A nanobody against a dinitrogenase iron-molybdenum cofactor biosynthesis domain

The surface that this nanobody covers is made of loops, in which aromatic and charged side chains lie among prolines and glycines. It belongs to a bacterial protein containing a dinitrogenase iron-molybdenum cofactor biosynthesis domain. All structures and binding effects described here are computed, and would need confirming by experiment.

Target: MKVAIPIFGPRVSPRFDYAPGLLLFKLEDGKVVESEKFSLQAWDRLQRMQKLHDLGVQTLICGGIDGHSARILSDSGIRVIAWVAGEAEEAMRCFLRGKLRPGVELCPRCRRGQRRGRRFPWE

Starting nanobody: QVQLQESGGGLVQPGGSLRLSCAASGSSISTADVGWYRQAPGKQREPVAISTSDGVTDYAEPVKGRFTISRDNAQNKVYLQMNSLKPEDTAVYYCWLLDYRSRTESWGQGTQVTVSS

Computed backbone of the complex, before any changes:
Amino acid sequence: MKVAIPIFGPRVSPRFDYAPGLLLFKLEDGKVVESEKFSLQAWDRLQRMQKLHDLGVQTLICGGIDGHSARILSDSGIRVIAWVAGEAEEAMRCFLRGKLRPGVELCPRCRRGQRRGRRFPWE
Amino acid sequence: QVQLQESGGGLVQPGGSLRLSCAASGSSISTADVGWYRQAPGKQREPVAISTSDGVTDYAEPVKGRFTISRDNAQNKVYLQMNSLKPEDTAVYYCWLLDYRSRTESWGQGTQVTVSS
């Protein structure tokens, strides 16, 4: 399974359509077996969506996305988990645990929040 | 509706500094991600800096170490301190806001920054 995350530095990009980079994760048996980073700076919105399709992306984890783009991606068979805020690797970790949902702000201490007596800022 | 108004742009010599300000109205920035984008002539609008609602900041590589984003949630304002300005920083700078609760995005009208001798 392939999961893509548009990025701005180490974070999930706040906007899908202007993200300068893309992280691609290849999963086997629920584990990341490969990761790759792509530049998107030379690509317009349509080219970005075509790139996701050509890479065989099955799940897109992103921040803000316009309704038109989200609909096109969903209609092409890509699962879109939108409105995610936080670090891209933390988003991927939460996804692997089945805890990533649209609109969730990622806690910088999501890993530490697995301990008894959680310390998430919003809990 | 959320409205964003930028100010503080202008003409500055290379190596100079400017501080951009963005006033938000119609909604609180405390529950939103805010930031700055820029667009040079003939180029796509690109991200510059982000400040998340939980207090994390990040920057595009070309501006790291020179630019600082900050926010004042009580006054509903966002700032961009730009130091060591270079001619390649010449662009229209846009304030933006992303509200995850309402899933809405807002943009300012932009302020021109020109770095030239």

Residues are numbered sequentially along each chain, without an antibody numbering scheme. Every mutation is in the binder, and each mutant is made from and compared with the baseline, the best design so far.

The first mutant changes D to E at position 58 in CDR2 and T to S at position 104 in CDR3, starting from a design with no reliable pose. In this variant, predicted recognition of the target is far better, and it becomes the baseline. E58 lies against target F8, P10 and R11, while S104 only grazes target W83. The contacts suggest a larger role for E58, but the pair cannot establish it.

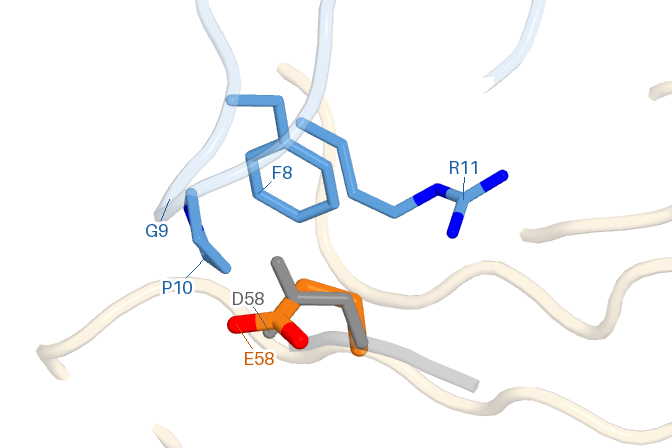
D to E at position 58, with the old side chain gray, the new one orange, and target F8, G9, P10 and R11 blue. The close-ups each come from a single predicted structure, whose polar contacts are dashed; the discussion ignores those that don't recur across predictions.

Y100 in CDR3 rests on target W83 and A85. Changing Y to Q at position 100 leaves the predicted interaction about the same, and the baseline keeps Y. Glutamine retains the contact with A85 but not W83, so that aromatic pairing seems dispensable here.

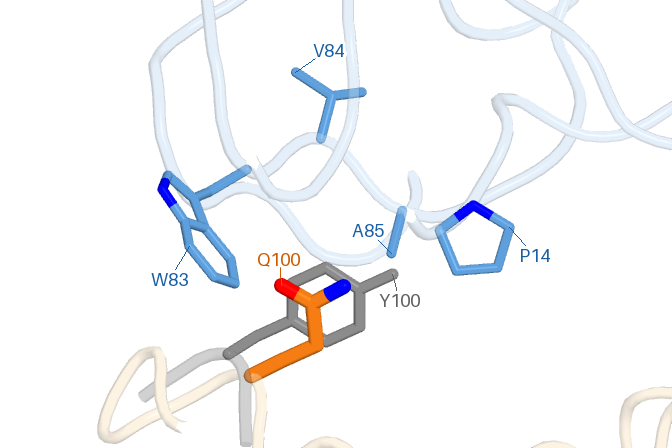
Y to Q at position 100, beside target P14, W83, V84 and A85.

The next mutant combines E to Y at position 58, against target F8, P10 and R11, with R to W at position 103, a CDR3 site against target W83. Judged against the baseline, its modelled hold is far looser, and it is set aside. No reliable pose remains to show which mutation is responsible.

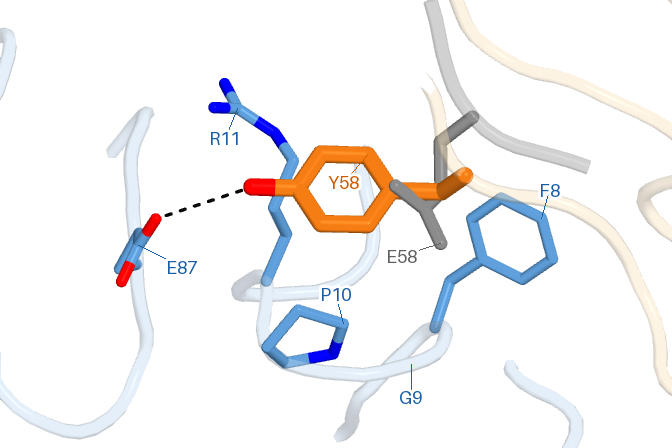
E to Y at position 58, beside target F8, P10, R11 and E87.

Y59 in CDR2 brushes target F8, and Y100 meets target W83 and A85. With Y to M at position 59 and Y to G at position 100, predicted recognition is far poorer, and neither is kept. The binder has no dependable placement. Glycine may cost both packing and loop rigidity, although the methionine could also contribute.

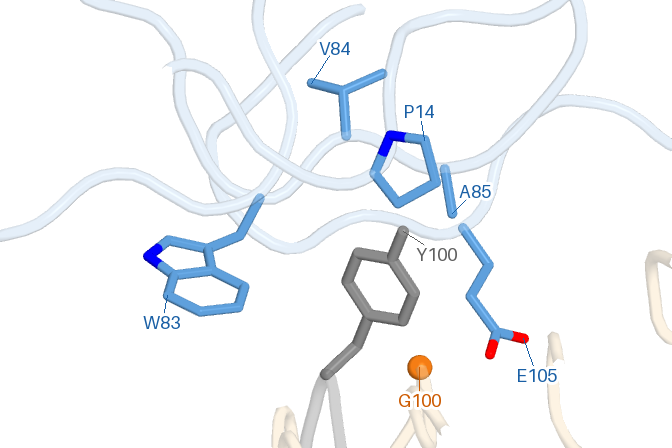
Y to G at position 100, beside target P14, W83, V84 and A85.

G55 in CDR2 makes no steady contact with the target. The mutation G to D at position 55 leaves the computed interaction essentially alone and is not retained. Aspartate finds no steady partner either, probably because it lies outside the interface.

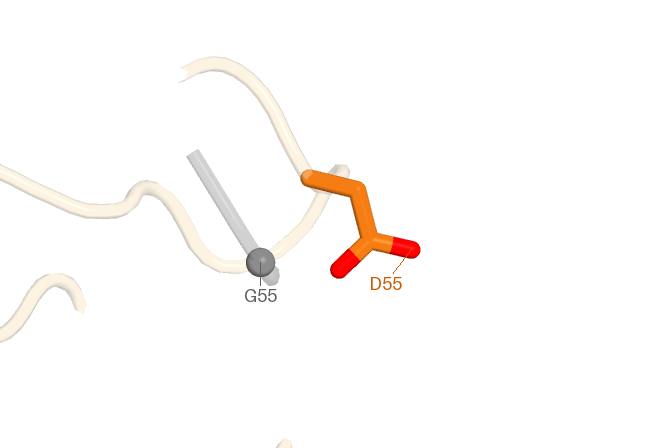
G to D at position 55, with no target residue near enough to draw.

Changing E to A at position 58 trims the side chain that spans target F8, P10 and R11. The predicted hold is looser than the baseline's, so E stays. Alanine touches only F8, and presumably lacks the reach and charge to engage the rest of that loop.

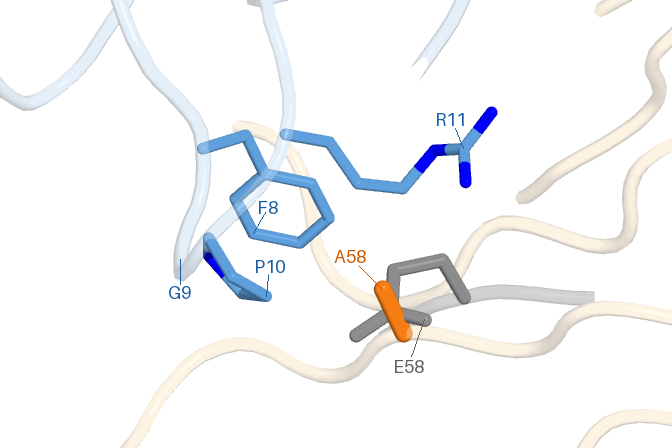
E to A at position 58, beside target F8, G9, P10 and R11.

R to V at position 103 replaces the arginine lying against target W83. In this variant, modelled recognition is far poorer, and R is retained. The pose becomes uncertain. A long arginine can lay its flat, charged end against an indole ring, which a short, branched valine is unlikely to imitate.

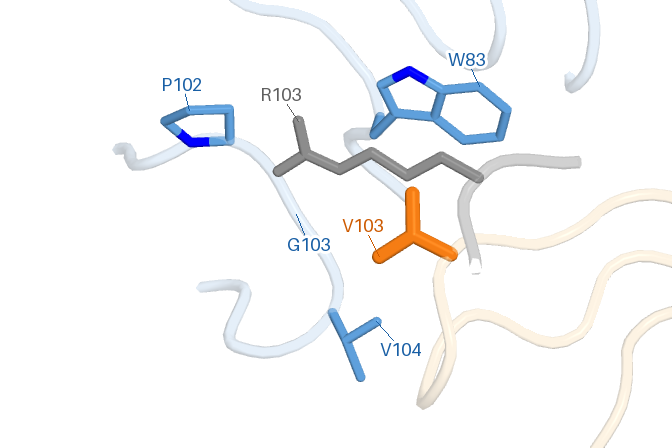
R to V at position 103, beside target W83, P102, G103 and V104.

E to K at position 58 reverses the charge beside target F8, P10 and R11. It greatly weakens the predicted interaction and is discarded. No convincing pose emerges, plausibly because lysine and target R11 repel each other.

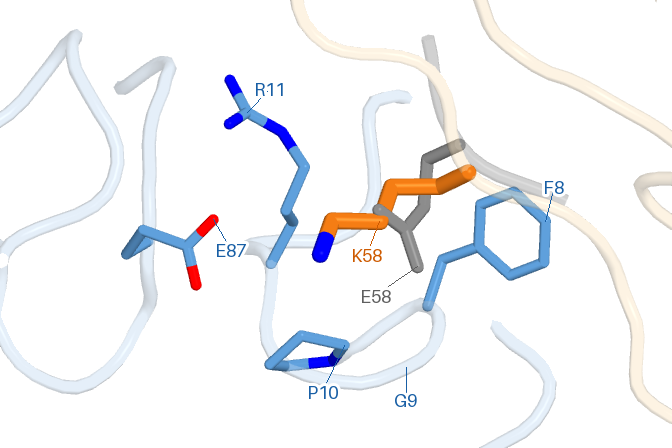
E to K at position 58, beside target F8, P10, R11 and E87.

Another mutant pairs E to P at position 58 with R to V at position 103, altering the partners of the target's F8 to R11 loop and of its W83. Its computed hold is far looser, and the baseline stands. The complex cannot be placed reliably. Since the valine does this alone, little can be inferred about proline.

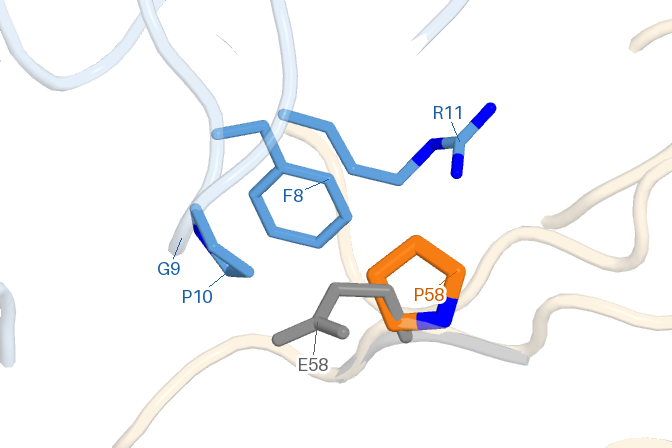
E to P at position 58, laid onto the earlier design's pose beside target F8, G9, P10 and R11.

T52 in CDR2 makes only glancing contact with target R11. With T to E at position 52, predicted recognition is better, and this mutant becomes the baseline. E52 lies along R11 and forms a salt bridge with it. Binder D54 gains its own salt bridge to that arginine and binder V56 closes against it, suggesting that the longer, acidic side chain helps gather CDR2 around the positive charge.

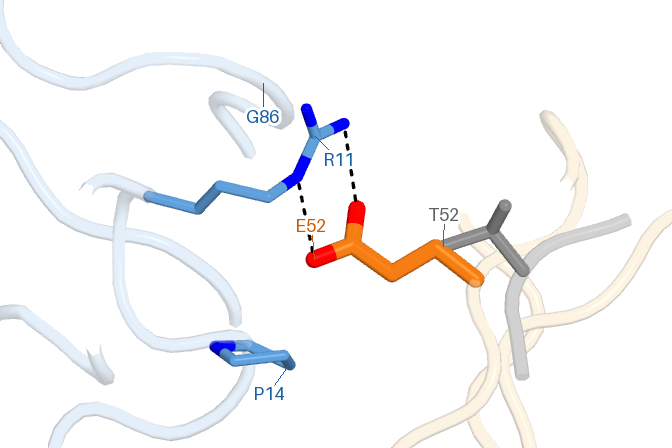
T to E at position 52, beside target R11, P14 and G86.

In this baseline, E52 pairs with target R11, and R103 contacts target W83 and W122. Combining E to A at position 52 with R to W at position 103 greatly weakens the modelled interaction, and both are dropped. There is no trustworthy pose. Alanine cannot form the salt bridge, but its effect cannot be separated from that of the tryptophan.

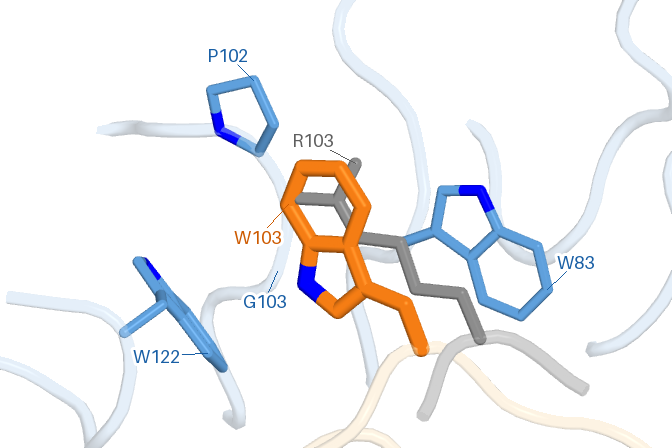
R to W at position 103, beside target W83, P102, G103 and W122.

R to N at position 103 substitutes a neutral amide for the side chain against target W83 and W122. Relative to the baseline, the predicted hold is far looser, so R stays. As with valine, no clear pose is found. Polarity alone appears insufficient, which points to arginine's length, its charge or both.

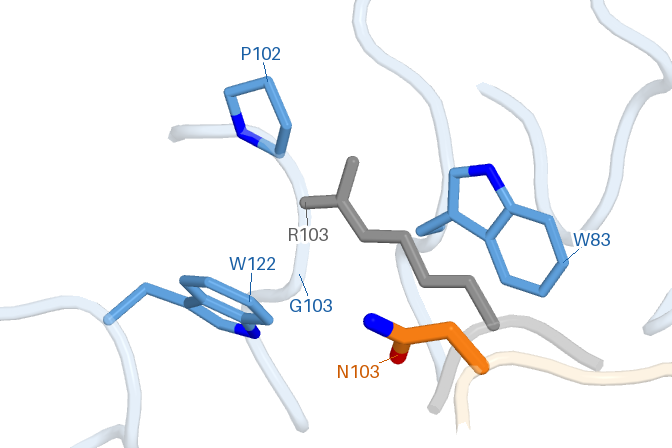
R to N at position 103, laid onto the earlier design's pose beside target W83 and W122.

Y to V at position 100 replaces the ring resting on target W83 and A85. Computed recognition is far poorer in this variant, and Y remains. The binder loses its defined placement. Because glutamine is tolerated in the earlier baseline, valine's short reach or its branching near the backbone is a likelier cause than the missing ring.

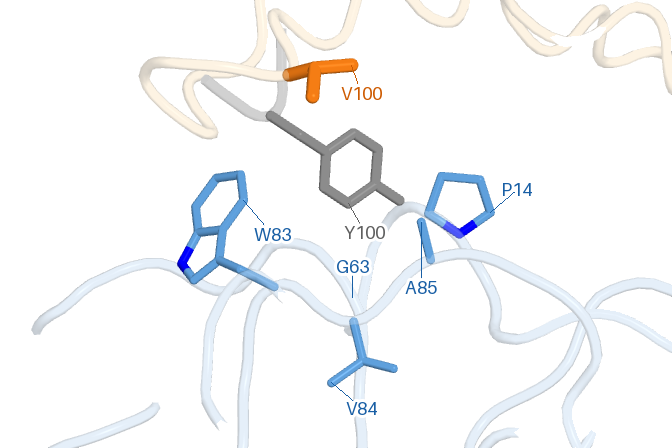
Y to V at position 100, laid onto the earlier design's pose beside target P14, G63, W83, V84 and A85.

V56 in CDR2 sits against target R11. Changing V to D at position 56 weakens the predicted interaction and is not carried forward. Aspartate leaves R11 and merely skims target R112. With binder E52, D54 and E58 already around R11, another acid may crowd like charges while giving up nonpolar contact.

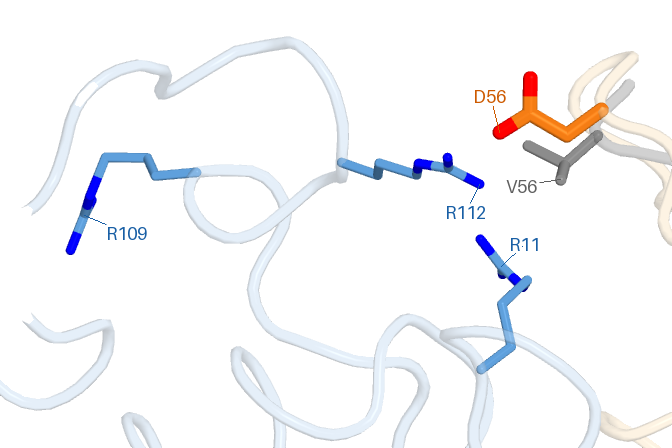
V to D at position 56, beside target R11, R109 and R112.

I50 in CDR2 fits against target F8 and P14. With I to L at position 50, the modelled hold is looser than the baseline's, and I is kept. Leucine touches the same residues, and binder Y100 even gains contact with target V84, so the contacts do not explain the loss.

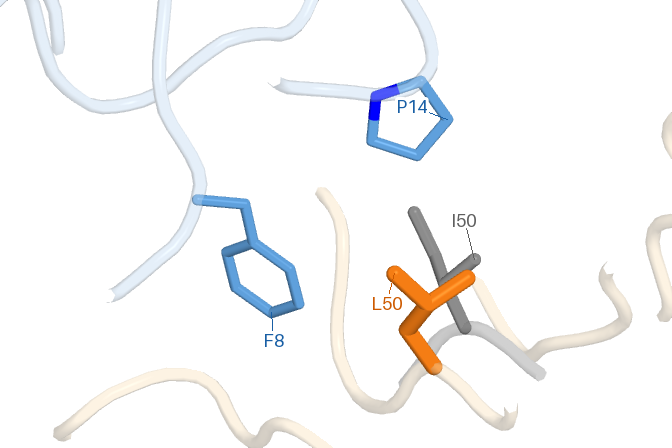
I to L at position 50, beside target F8 and P14.

E to D at position 58 shortens the acid against target F8, P10 and R11 by one methylene group. Predicted recognition is poorer, and the baseline keeps E. Like alanine, aspartate reaches only F8, implying that negative charge needs sufficient length to be useful here.

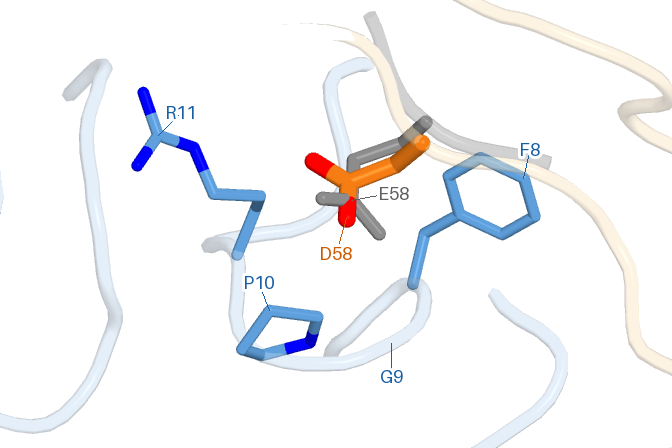
E to D at position 58, beside target F8, G9, P10 and R11.

D33 in CDR1 lightly touches target P14. The mutation D to H at position 33 greatly strengthens the predicted interaction and enters the baseline. Histidine itself only grazes target A85, but binder Y100 gains hydrogen bonds to the backbone of target P14 and V84, and contact with target G63. The benefit therefore seems indirect: replacing the acid may let the tyrosine settle among the target's loops.

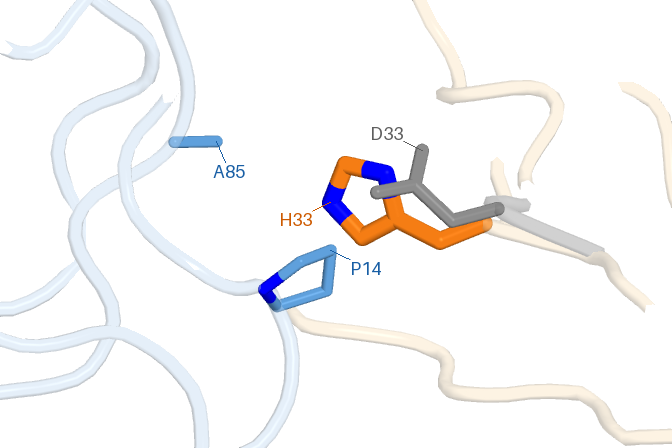
D to H at position 33, beside target P14 and A85.

G to D at position 55 recurs on this baseline, where glycine still has no steady target contact. The expected hold is neither appreciably firmer nor looser, and G stays. Aspartate again engages nothing consistently, as befits a site away from the interface.

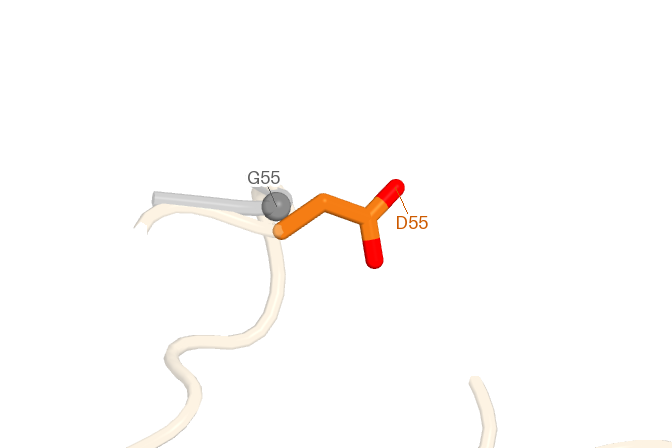
G to D at position 55, with no target residue near enough to draw.

The best design overall carries D to H at position 33, T to E at position 52, D to E at position 58 and T to S at position 104. It is predicted to bind far better than the starting nanobody, through a confidently modelled interface.

Final nanobody: QVQLQESGGGLVQPGGSLRLSCAASGSSISTAHVGWYRQAPGKQREPVAISESDGVTEYAEPVKGRFTISRDNAQNKVYLQMNSLKPEDTAVYYCWLLDYRSRSESWGQGTQVTVSS

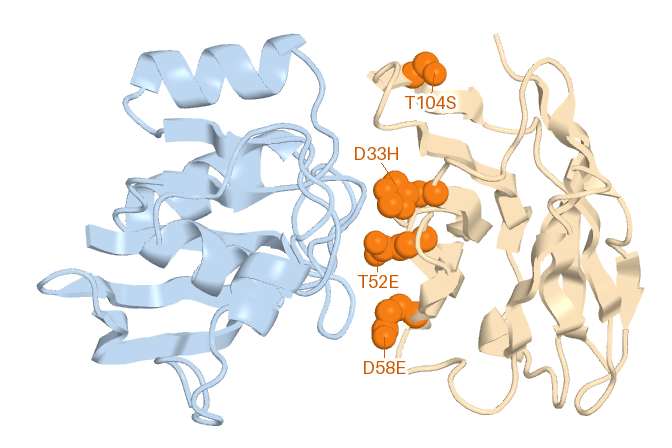
The final complex, with the target pale blue, the binder pale orange and the side chains that differ from the start as orange spheres.

The predictions favor a binder whose CDR2 surrounds target R11, with salt bridges from E52 and D54, nonpolar contact from V56, and a full-length glutamate at position 58 that also spans target F8 and P10. Isoleucine is preferred to leucine at position 50, against target F8 and P14. In CDR3 they favor arginine at position 103 against target W83, and a long side chain at position 100, where tyrosine hydrogen-bonds to the backbone of target P14, G64 and V84 in the design with histidine at position 33.

Other modelled contacts are untested by mutation. Binder W96 and L98 meet target P14 and W83 respectively, binder E105 forms a salt bridge with target R15, and the binder's framework residues Y37, R45, P47 and W107 gather around target Y18.

The predictions disfavor a short or positive side chain at position 58, valine or asparagine at 103, valine at 100, and aspartate at 33 or 56. Added negative charge appears to help where it can reach target R11, and makes little difference at position 55.